The target was a Streptomyces protein from the glyoxalase/bleomycin resistance protein/dioxygenase family, or possibly one domain of it. The site was a patch of strands and loops rich in aromatic side chains, and the starting binder was a 63-residue miniprotein.

Target sequence: MARMETNRADDIGGGCGADEEVIPVLRVADAAVAVAWYARLGFVQQWEHRFEPGLPVFTEVARGRVRLFLSEHMGDARPDTLVHLRVTDLDAVAAEFGAEPEEQPWGRETELRDPDGNRLRVGSVDG

Starting binder: YEELLRELGEAVKRILRAESDASIASLVVQHYEAAHEPNPGSPRAVRRARRAVERARRILASL

Backbone model:
Amino acid sequence: MARMETNRADDIGGGCGADEEVIPVLRVADAAVAVAWYARLGFVQQWEHRFEPGLPVFTEVARGRVRLFLSEHMGDARPDTLVHLRVTDLDAVAAEFGAEPEEQPWGRETELRDPDGNRLRVGSVDG
Amino acid sequence: YEELLRELGEAVKRILRAESDASIASLVVQHYEAAHEPNPGSPRAVRRARRAVERARRILASL
């Protein structure tokens, strides 16, 4: 149970190194609907940006250090994007969605689809 | 600084209204960050805003 009030540096083992990251951009039709769906997966909306009523919304949702951008703009991402996500609580995620993780050679995982057809393959950080 | 932020916002709005398939994700992030900049008008903030405006202008020119 050991984790962790720890700093991010301790968690990644990389002392004073640079912290690089990848932030997927997913296409969504309605940011509010998508934010609610990703909240069931433990993501919390960080901010949203709309230039005017009627224009597309762009938003960030995050779960711990995992960040996703969700865009209503057709040019930012294609629908049906696949993302692998590794979590510490796979069984809780599976229970929330009524899913049963499948055994794979690399560990247990389940595939979830968001309201827009983006696919999340969710596995455990420990396999 | 306010003038650059306004220009960036207007450029992004024009791209969005054109229903172009150009990606604007980085410009939206840059606009959001510029609007919440703790040191508006600093040389670094001005450079970032100016680069974002230049990128938005290139996209508009390609529409």

The target's strands contributed W47, E48, H49, F58 and F69, and its loops added F51, E52, L55, P56 and the stretch from H73 to D76. The binder met them with its first two helices and the loop in between. All the structures here were computed, and every change in binding was a model's prediction about the interface, with nothing measured. Each design mutated the running best, which at first was the starting binder, and was compared with it.

## Design 1: positions 22 and 25

A to T at position 22, in the binder's loop, came with A to R at position 25, in helix 2. The pair was predicted to bind far more weakly, and the model could not place it with confidence. The binder's A22 had made a backbone hydrogen bond to target H73, while its A25 sat against target F58 and D76 and bonded to D76 through the backbone. Arginine may have been too long for that spot, though either mutation could have contributed.

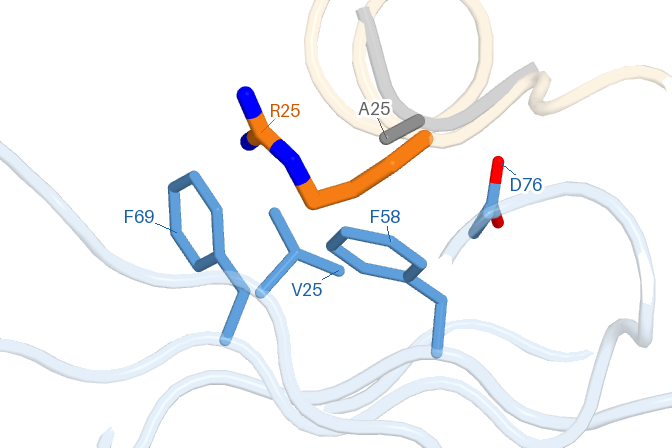
A to R at position 25, laid onto the earlier pose near target F58, F69 and D76, with the old side chain gray, the new one orange and the target blue. The close-ups each come from a single predicted structure, whose polar contacts are dashed; the text follows the consensus of the predictions, so the two can differ.

## Design 2: positions 22 and 24

With A to S at position 22 and I to T at position 24, the binder was predicted to bind more weakly. No reliable pose emerged. Both loop residues had made backbone hydrogen bonds, and the isoleucine had also rested on target H73. Adding two hydroxyls may have made the loop too polar to lie against that ring.

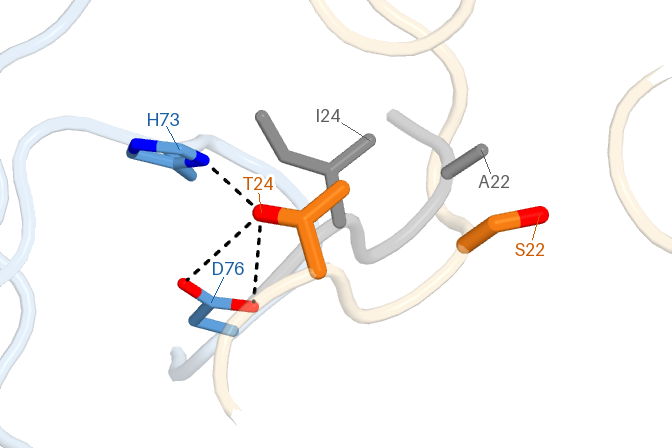
A to S at position 22 and I to T at position 24, near target H73 and D76.

## Design 3: position 25

A to P at position 25 led to much weaker predicted binding and an uncertain pose. Proline is compact, but it lacks the amide hydrogen that other residues offer to an acceptor. It probably could not reproduce alanine's backbone bond to target D76, and its ring may also have crowded target F58.

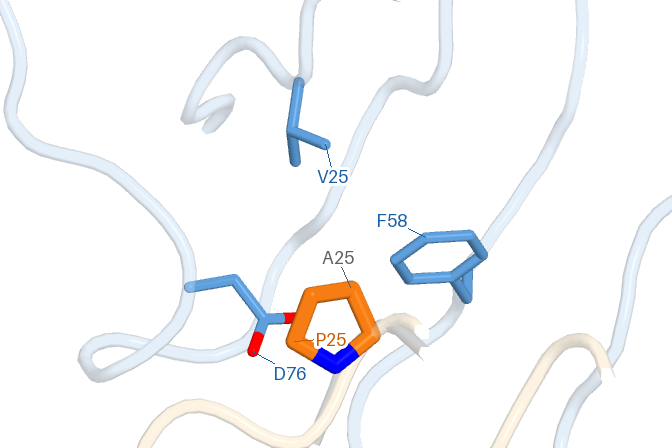
A to P at position 25, with target V25, F58 and D76.

## Design 4: position 25

Next came A to Y at position 25, which was predicted to bind more weakly. Tyrosine retains the amide hydrogen, yet the model again settled on no convincing complex. The space beside target F58 and D76 had held just a methyl group and was probably too tight for a ring.

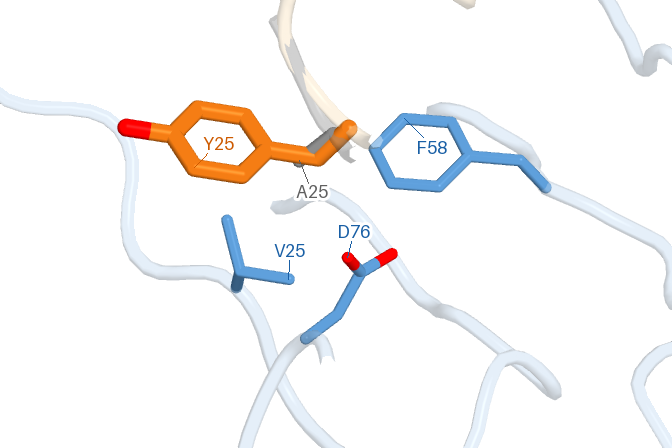
A to Y at position 25, beside target V25, F58 and D76.

## Design 5: positions 9 and 24

G to A at position 9 and I to V at position 24 were together predicted to bind more tightly, and both were carried forward. In helix 1, the glycine had only grazed target F51, whereas alanine's methyl group packed against it. Alanine also favors a helix more than glycine does. The valine preserved isoleucine's contact with target H73 and its backbone bond to D76. The fuller contact with F51 was a plausible source of the gain, but neither mutation was tested alone.

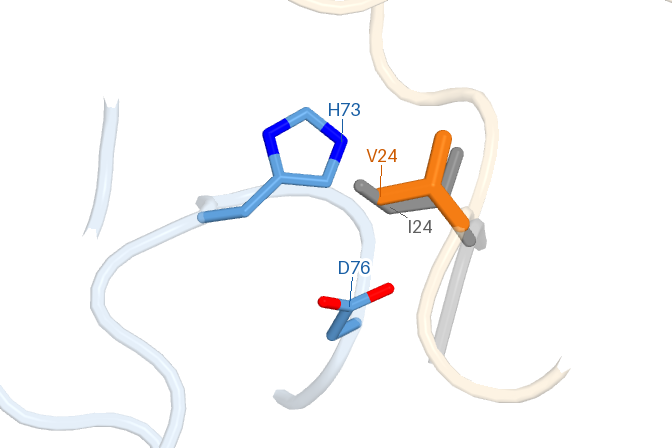
I to V at position 24, next to target H73 and D76.

## Design 6: positions 16 and 20

This design combined L to T at position 16 with S to D at position 20. Predicted binding became far weaker, with no dependable pose. From helix 1, the leucine had reached four target residues: F51, L55, P56 and H73. A shorter, more polar threonine would likely leave that hydrophobic patch underfilled. The loop serine had only brushed target H73 to G75, although a negative charge there might have been unwelcome so near target D76.

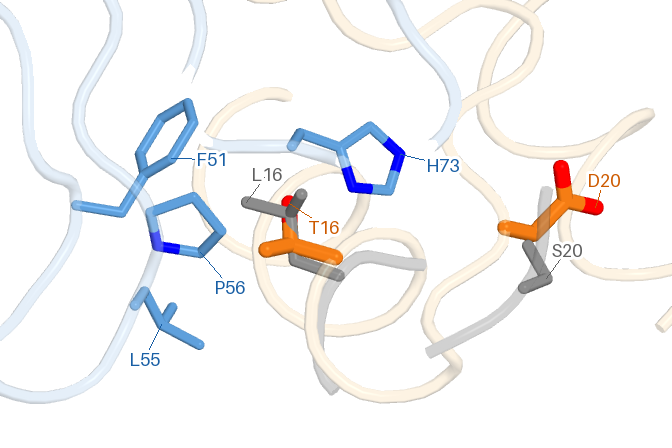
L to T at position 16 and S to D at position 20, laid onto the earlier pose by target F51, L55, P56 and H73.

## Design 7: position 24

V to K at position 24 was predicted to bind much more weakly, and its placement was unresolved. Lysine might seem a natural partner for target D76, but the valine had bonded to that residue through its backbone and used its side chain to cover target H73. A long, charged chain was apparently a poor substitute for that compact nonpolar contact.

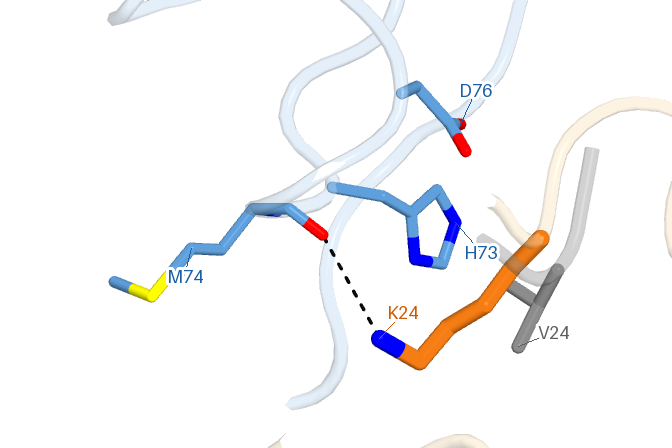
V to K at position 24, near target H73, M74 and D76.

## Design 8: positions 9 and 31

A to Y at position 9 and H to I at position 31 left predicted binding about the same, so the running best stood. On helix 2, the isoleucine still touched target F51 but gave up histidine's hydrogen bond to target H49. The tyrosine supplied its own bond to H49 and packed against both rings.

Elsewhere, the binder's S20 gained a backbone bond to target H73, and its A25 reached target V25. Its K13 lost a salt bridge to target E52 and contact with L55, and its V28 lost touch with target H49. The gains and losses may have roughly cancelled.

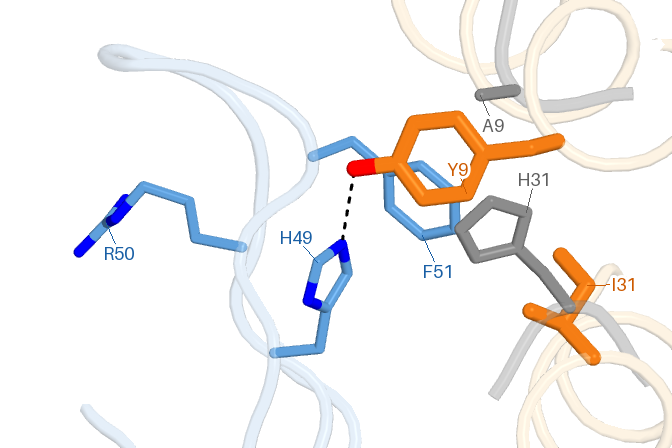
A to Y at position 9 and H to I at position 31, around target H49, R50 and F51.

## Design 9: position 28

With V to T at position 28, the binder was predicted to bind more tightly, and this became the running best. Threonine has nearly valine's shape, and from helix 2 it met the same target rings: H49, F51 and F58. The binder's Y32 also picked up a contact with H49. A hydroxyl might suit the edge of that polar histidine, but no new hydrogen bond appeared, so the reason remained uncertain.

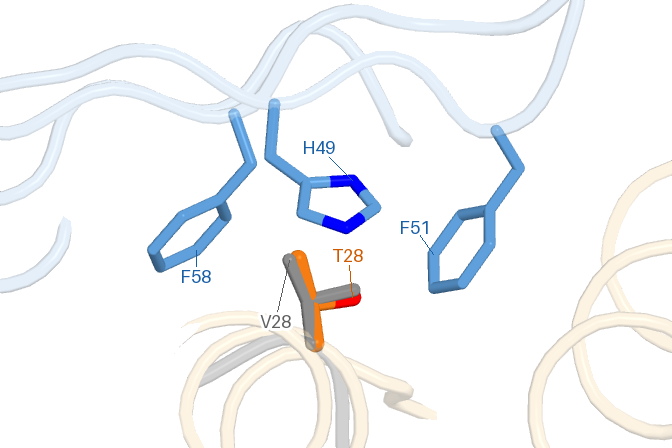
V to T at position 28, among target H49, F51 and F58.

## Design 10: positions 22 and 29

Mutating A to V at position 22 and V to I at position 29 gave tighter predicted binding, and both mutations were kept. The new valine retained the backbone bond to target H73. On helix 2, the isoleucine faced the same target W47, F58 and F69 as its predecessor, and its extra carbon may have filled that aromatic cluster better. The binder's L16 also regained a contact with target F51. The two mutations' shares of the gain could not be separated.

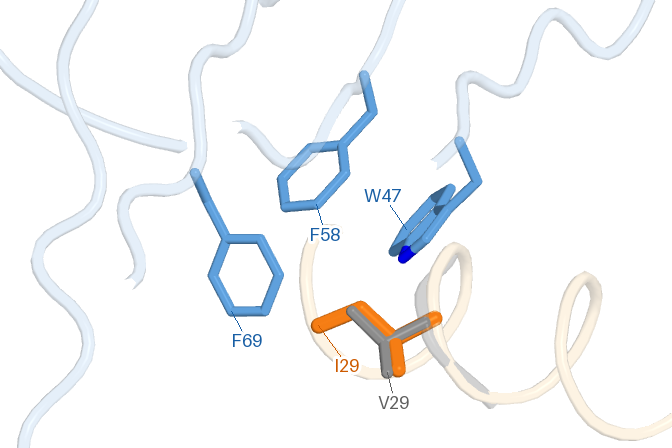
V to I at position 29, facing target W47, F58 and F69.

## Design 11: position 32

Y to I at position 32, further along helix 2, was predicted to bind more weakly. Isoleucine still reached target W47 and H49, but its neighbors suffered: the binder's T28 and H31 both lost contact with H49, including H31's hydrogen bond. The broad tyrosine ring may have helped hold this part of the interface in register.

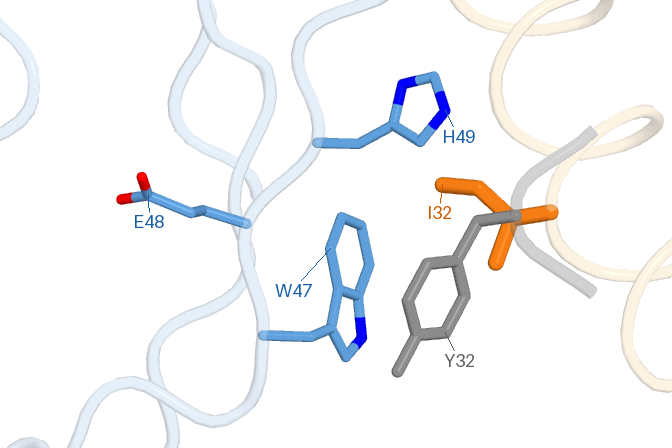
Y to I at position 32, with target W47, E48 and H49.

## Design 12: position 24

Predicted binding was weaker after V to L at position 24. Leucine kept both the packing against target H73 and the backbone bond to D76, so the contacts did not explain the drop. Shape may have mattered, since valine and the original isoleucine both branch right next to the backbone, while leucine branches one carbon further out.

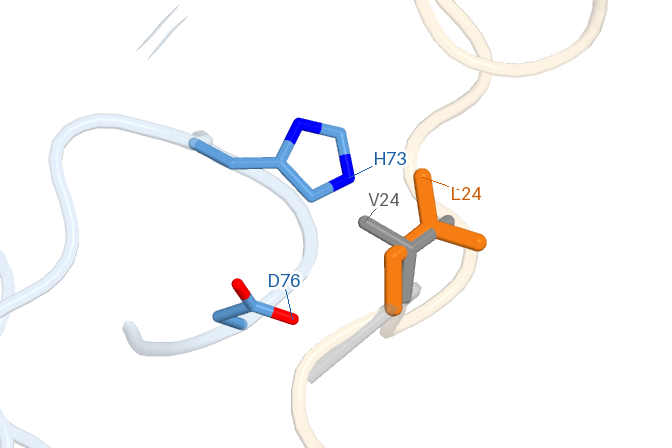
V to L at position 24, beside target H73 and D76.

## Design 13: position 25

The design with A to H at position 25 was predicted to bind far more weakly. Histidine still touched target F58 and D76 and kept the backbone bond, so no missing contact accounted for the result. As with tyrosine, the likely trouble was fitting a ring into a space suited to alanine.

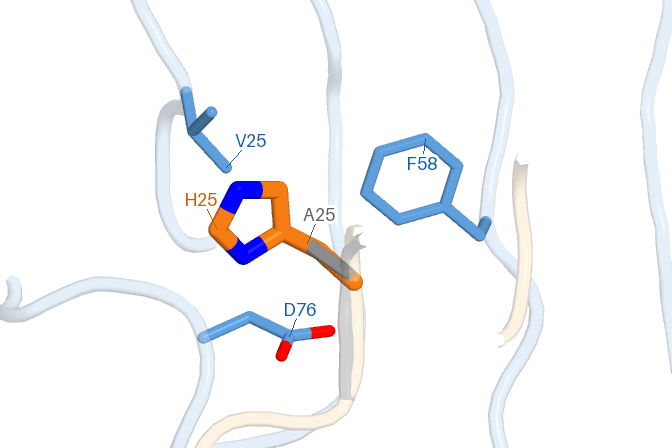
A to H at position 25, near target V25, F58 and D76.

## Design 14: positions 13 and 16

Two mutations in helix 1, K to I at position 13 and L to Q at position 16, made predicted binding much weaker. The model found no pose it could trust. The lysine had lain along target F51, E52 and L55 and formed a salt bridge with E52, which isoleucine cannot do. Glutamine, meanwhile, brought a polar amide to the leucine's hydrophobic patch. Either could have been costly.

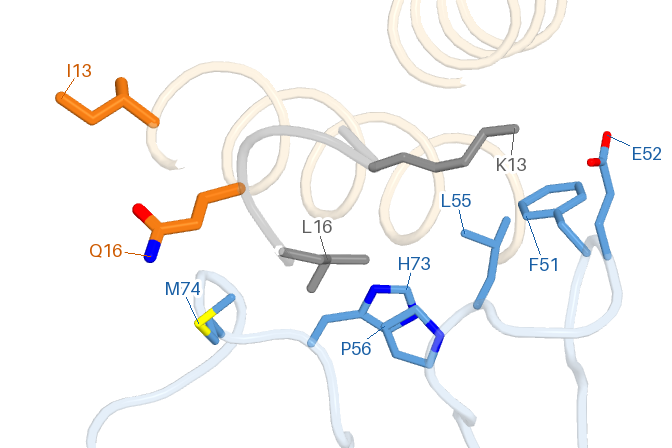
K to I at position 13 and L to Q at position 16, by target F51, E52, L55, P56 and H73.

## Design 15: positions 25 and 28

A to R at position 25 returned, this time with T to N at position 28. The result was predicted to bind far more weakly and had no well-defined pose. Arginine presumably faced the same shortage of room as before. Asparagine, more polar than threonine and lacking its methyl group, may also have fitted poorly among target H49, F51 and F58.

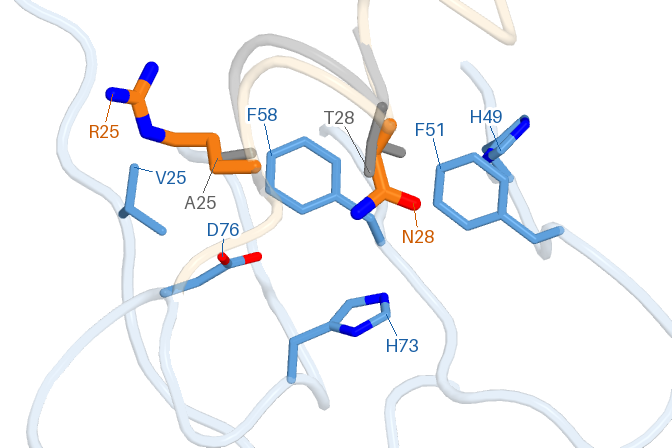
A to R at position 25 and T to N at position 28, near target H49, F51, F58 and D76.

## Design 16: positions 20 and 25

Pairing S to A at position 20 with A to V at position 25 was predicted to weaken binding sharply. Binder residue 20 lost a glancing contact with target H73 and only skimmed M74. The valine still packed against target F58 and D76, but the backbone bond to D76 vanished. So did the bond from the binder's V22 to target H73 and the contact between its L16 and target P56. Even valine's modest bulk may have pried the loop away, though it was not tested alone.

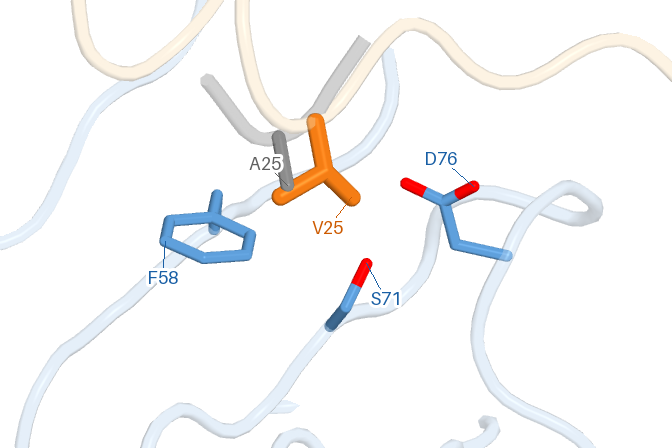
A to V at position 25, with target F58, S71 and D76.

## Design 17: position 16

On its own, L to M at position 16 was predicted to bind much more weakly, and the binder's position became uncertain. Methionine is hydrophobic and close to leucine in size, but unbranched and more flexible. The patch formed by target F51, L55, P56 and H73 therefore seemed to need leucine's shape as well as its nonpolar character.

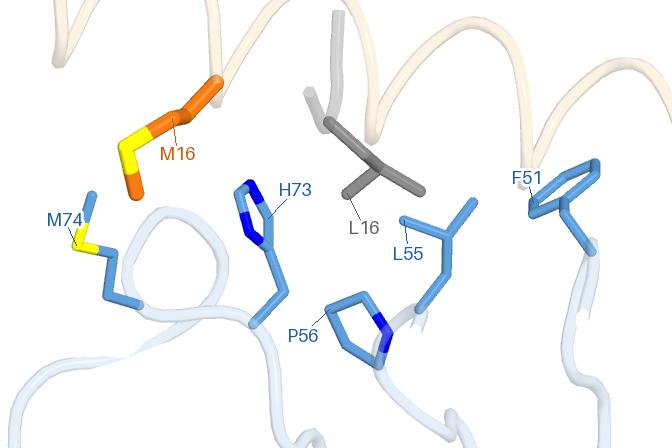
L to M at position 16, laid onto the earlier pose among target F51, L55, P56 and H73.

## Design 18: positions 21 and 23

In the loop, D to L at position 21 and S to N at position 23 gave far weaker predicted binding, without a credible pose. The aspartate had made only slight contact with target G75. The serine had hydrogen-bonded to target D76 and made a backbone-to-backbone bond with G75. Asparagine can form hydrogen bonds too, but its longer reach may have upset that geometry, and losing the aspartate could have reshaped the loop.

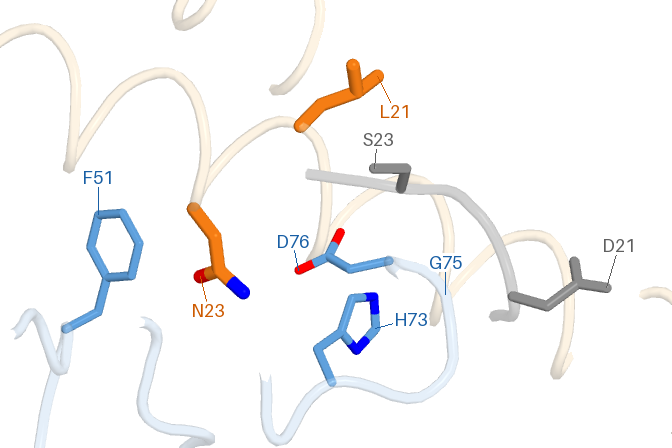
D to L at position 21 and S to N at position 23, laid onto the earlier pose near target H73, G75 and D76.

## Design 19: positions 19 and 24

With E to A at position 19 and V to A at position 24, the binder was predicted to bind much more weakly. The model could not dock it reliably. The loop glutamate had hardly reached target M74, so the likelier cause was shrinking the valine that covered target H73, though the pairing left that unproven.

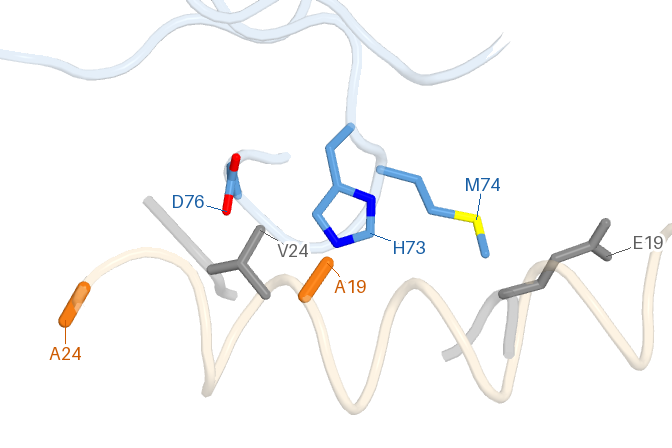
E to A at position 19 and V to A at position 24, laid onto the earlier pose by target H73, M74 and D76.

## What the target wanted

The best overall was design 10, which had a confidently modelled interface and was predicted to bind far more tightly than the starting binder. It carried G to A at position 9, A to V at 22, I to V at 24, V to T at 28 and V to I at 29.

Final binder: YEELLRELAEAVKRILRAESDVSVASLTIQHYEAAHEPNPGSPRAVRRARRAVERARRILASL

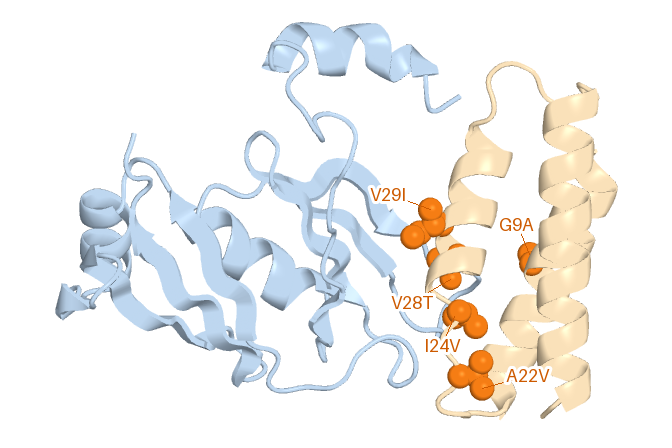
The final complex, with the target pale blue, the binder pale orange and the side chains that differ from the start as orange spheres.

On the binder's helix 1, the predictions favored nonpolar cover for target F51 from A9, V12 and, in particular, L16, where even methionine fell well short. The binder's K13 and R17 supplied positive charge for target E52, though neither was tested alone.

In and just after the loop, they favored close backbone bonding to target H73, G75 and D76. That went with valine at binder position 22, serine at 23, a nonpolar side chain branched next to the backbone at 24, and alanine at 25. Along helix 2, they favored a compact threonine at 28, isoleucine at 29 against target W47, F58 and F69, and tyrosine at 32, with the binder's H31 hydrogen-bonding to target H49.

The changes to avoid, by these predictions, were proline or anything larger than alanine at binder position 25, replacing the leucine at 16, lysine or leucine at 24, and trading the ring at 32 for isoleucine.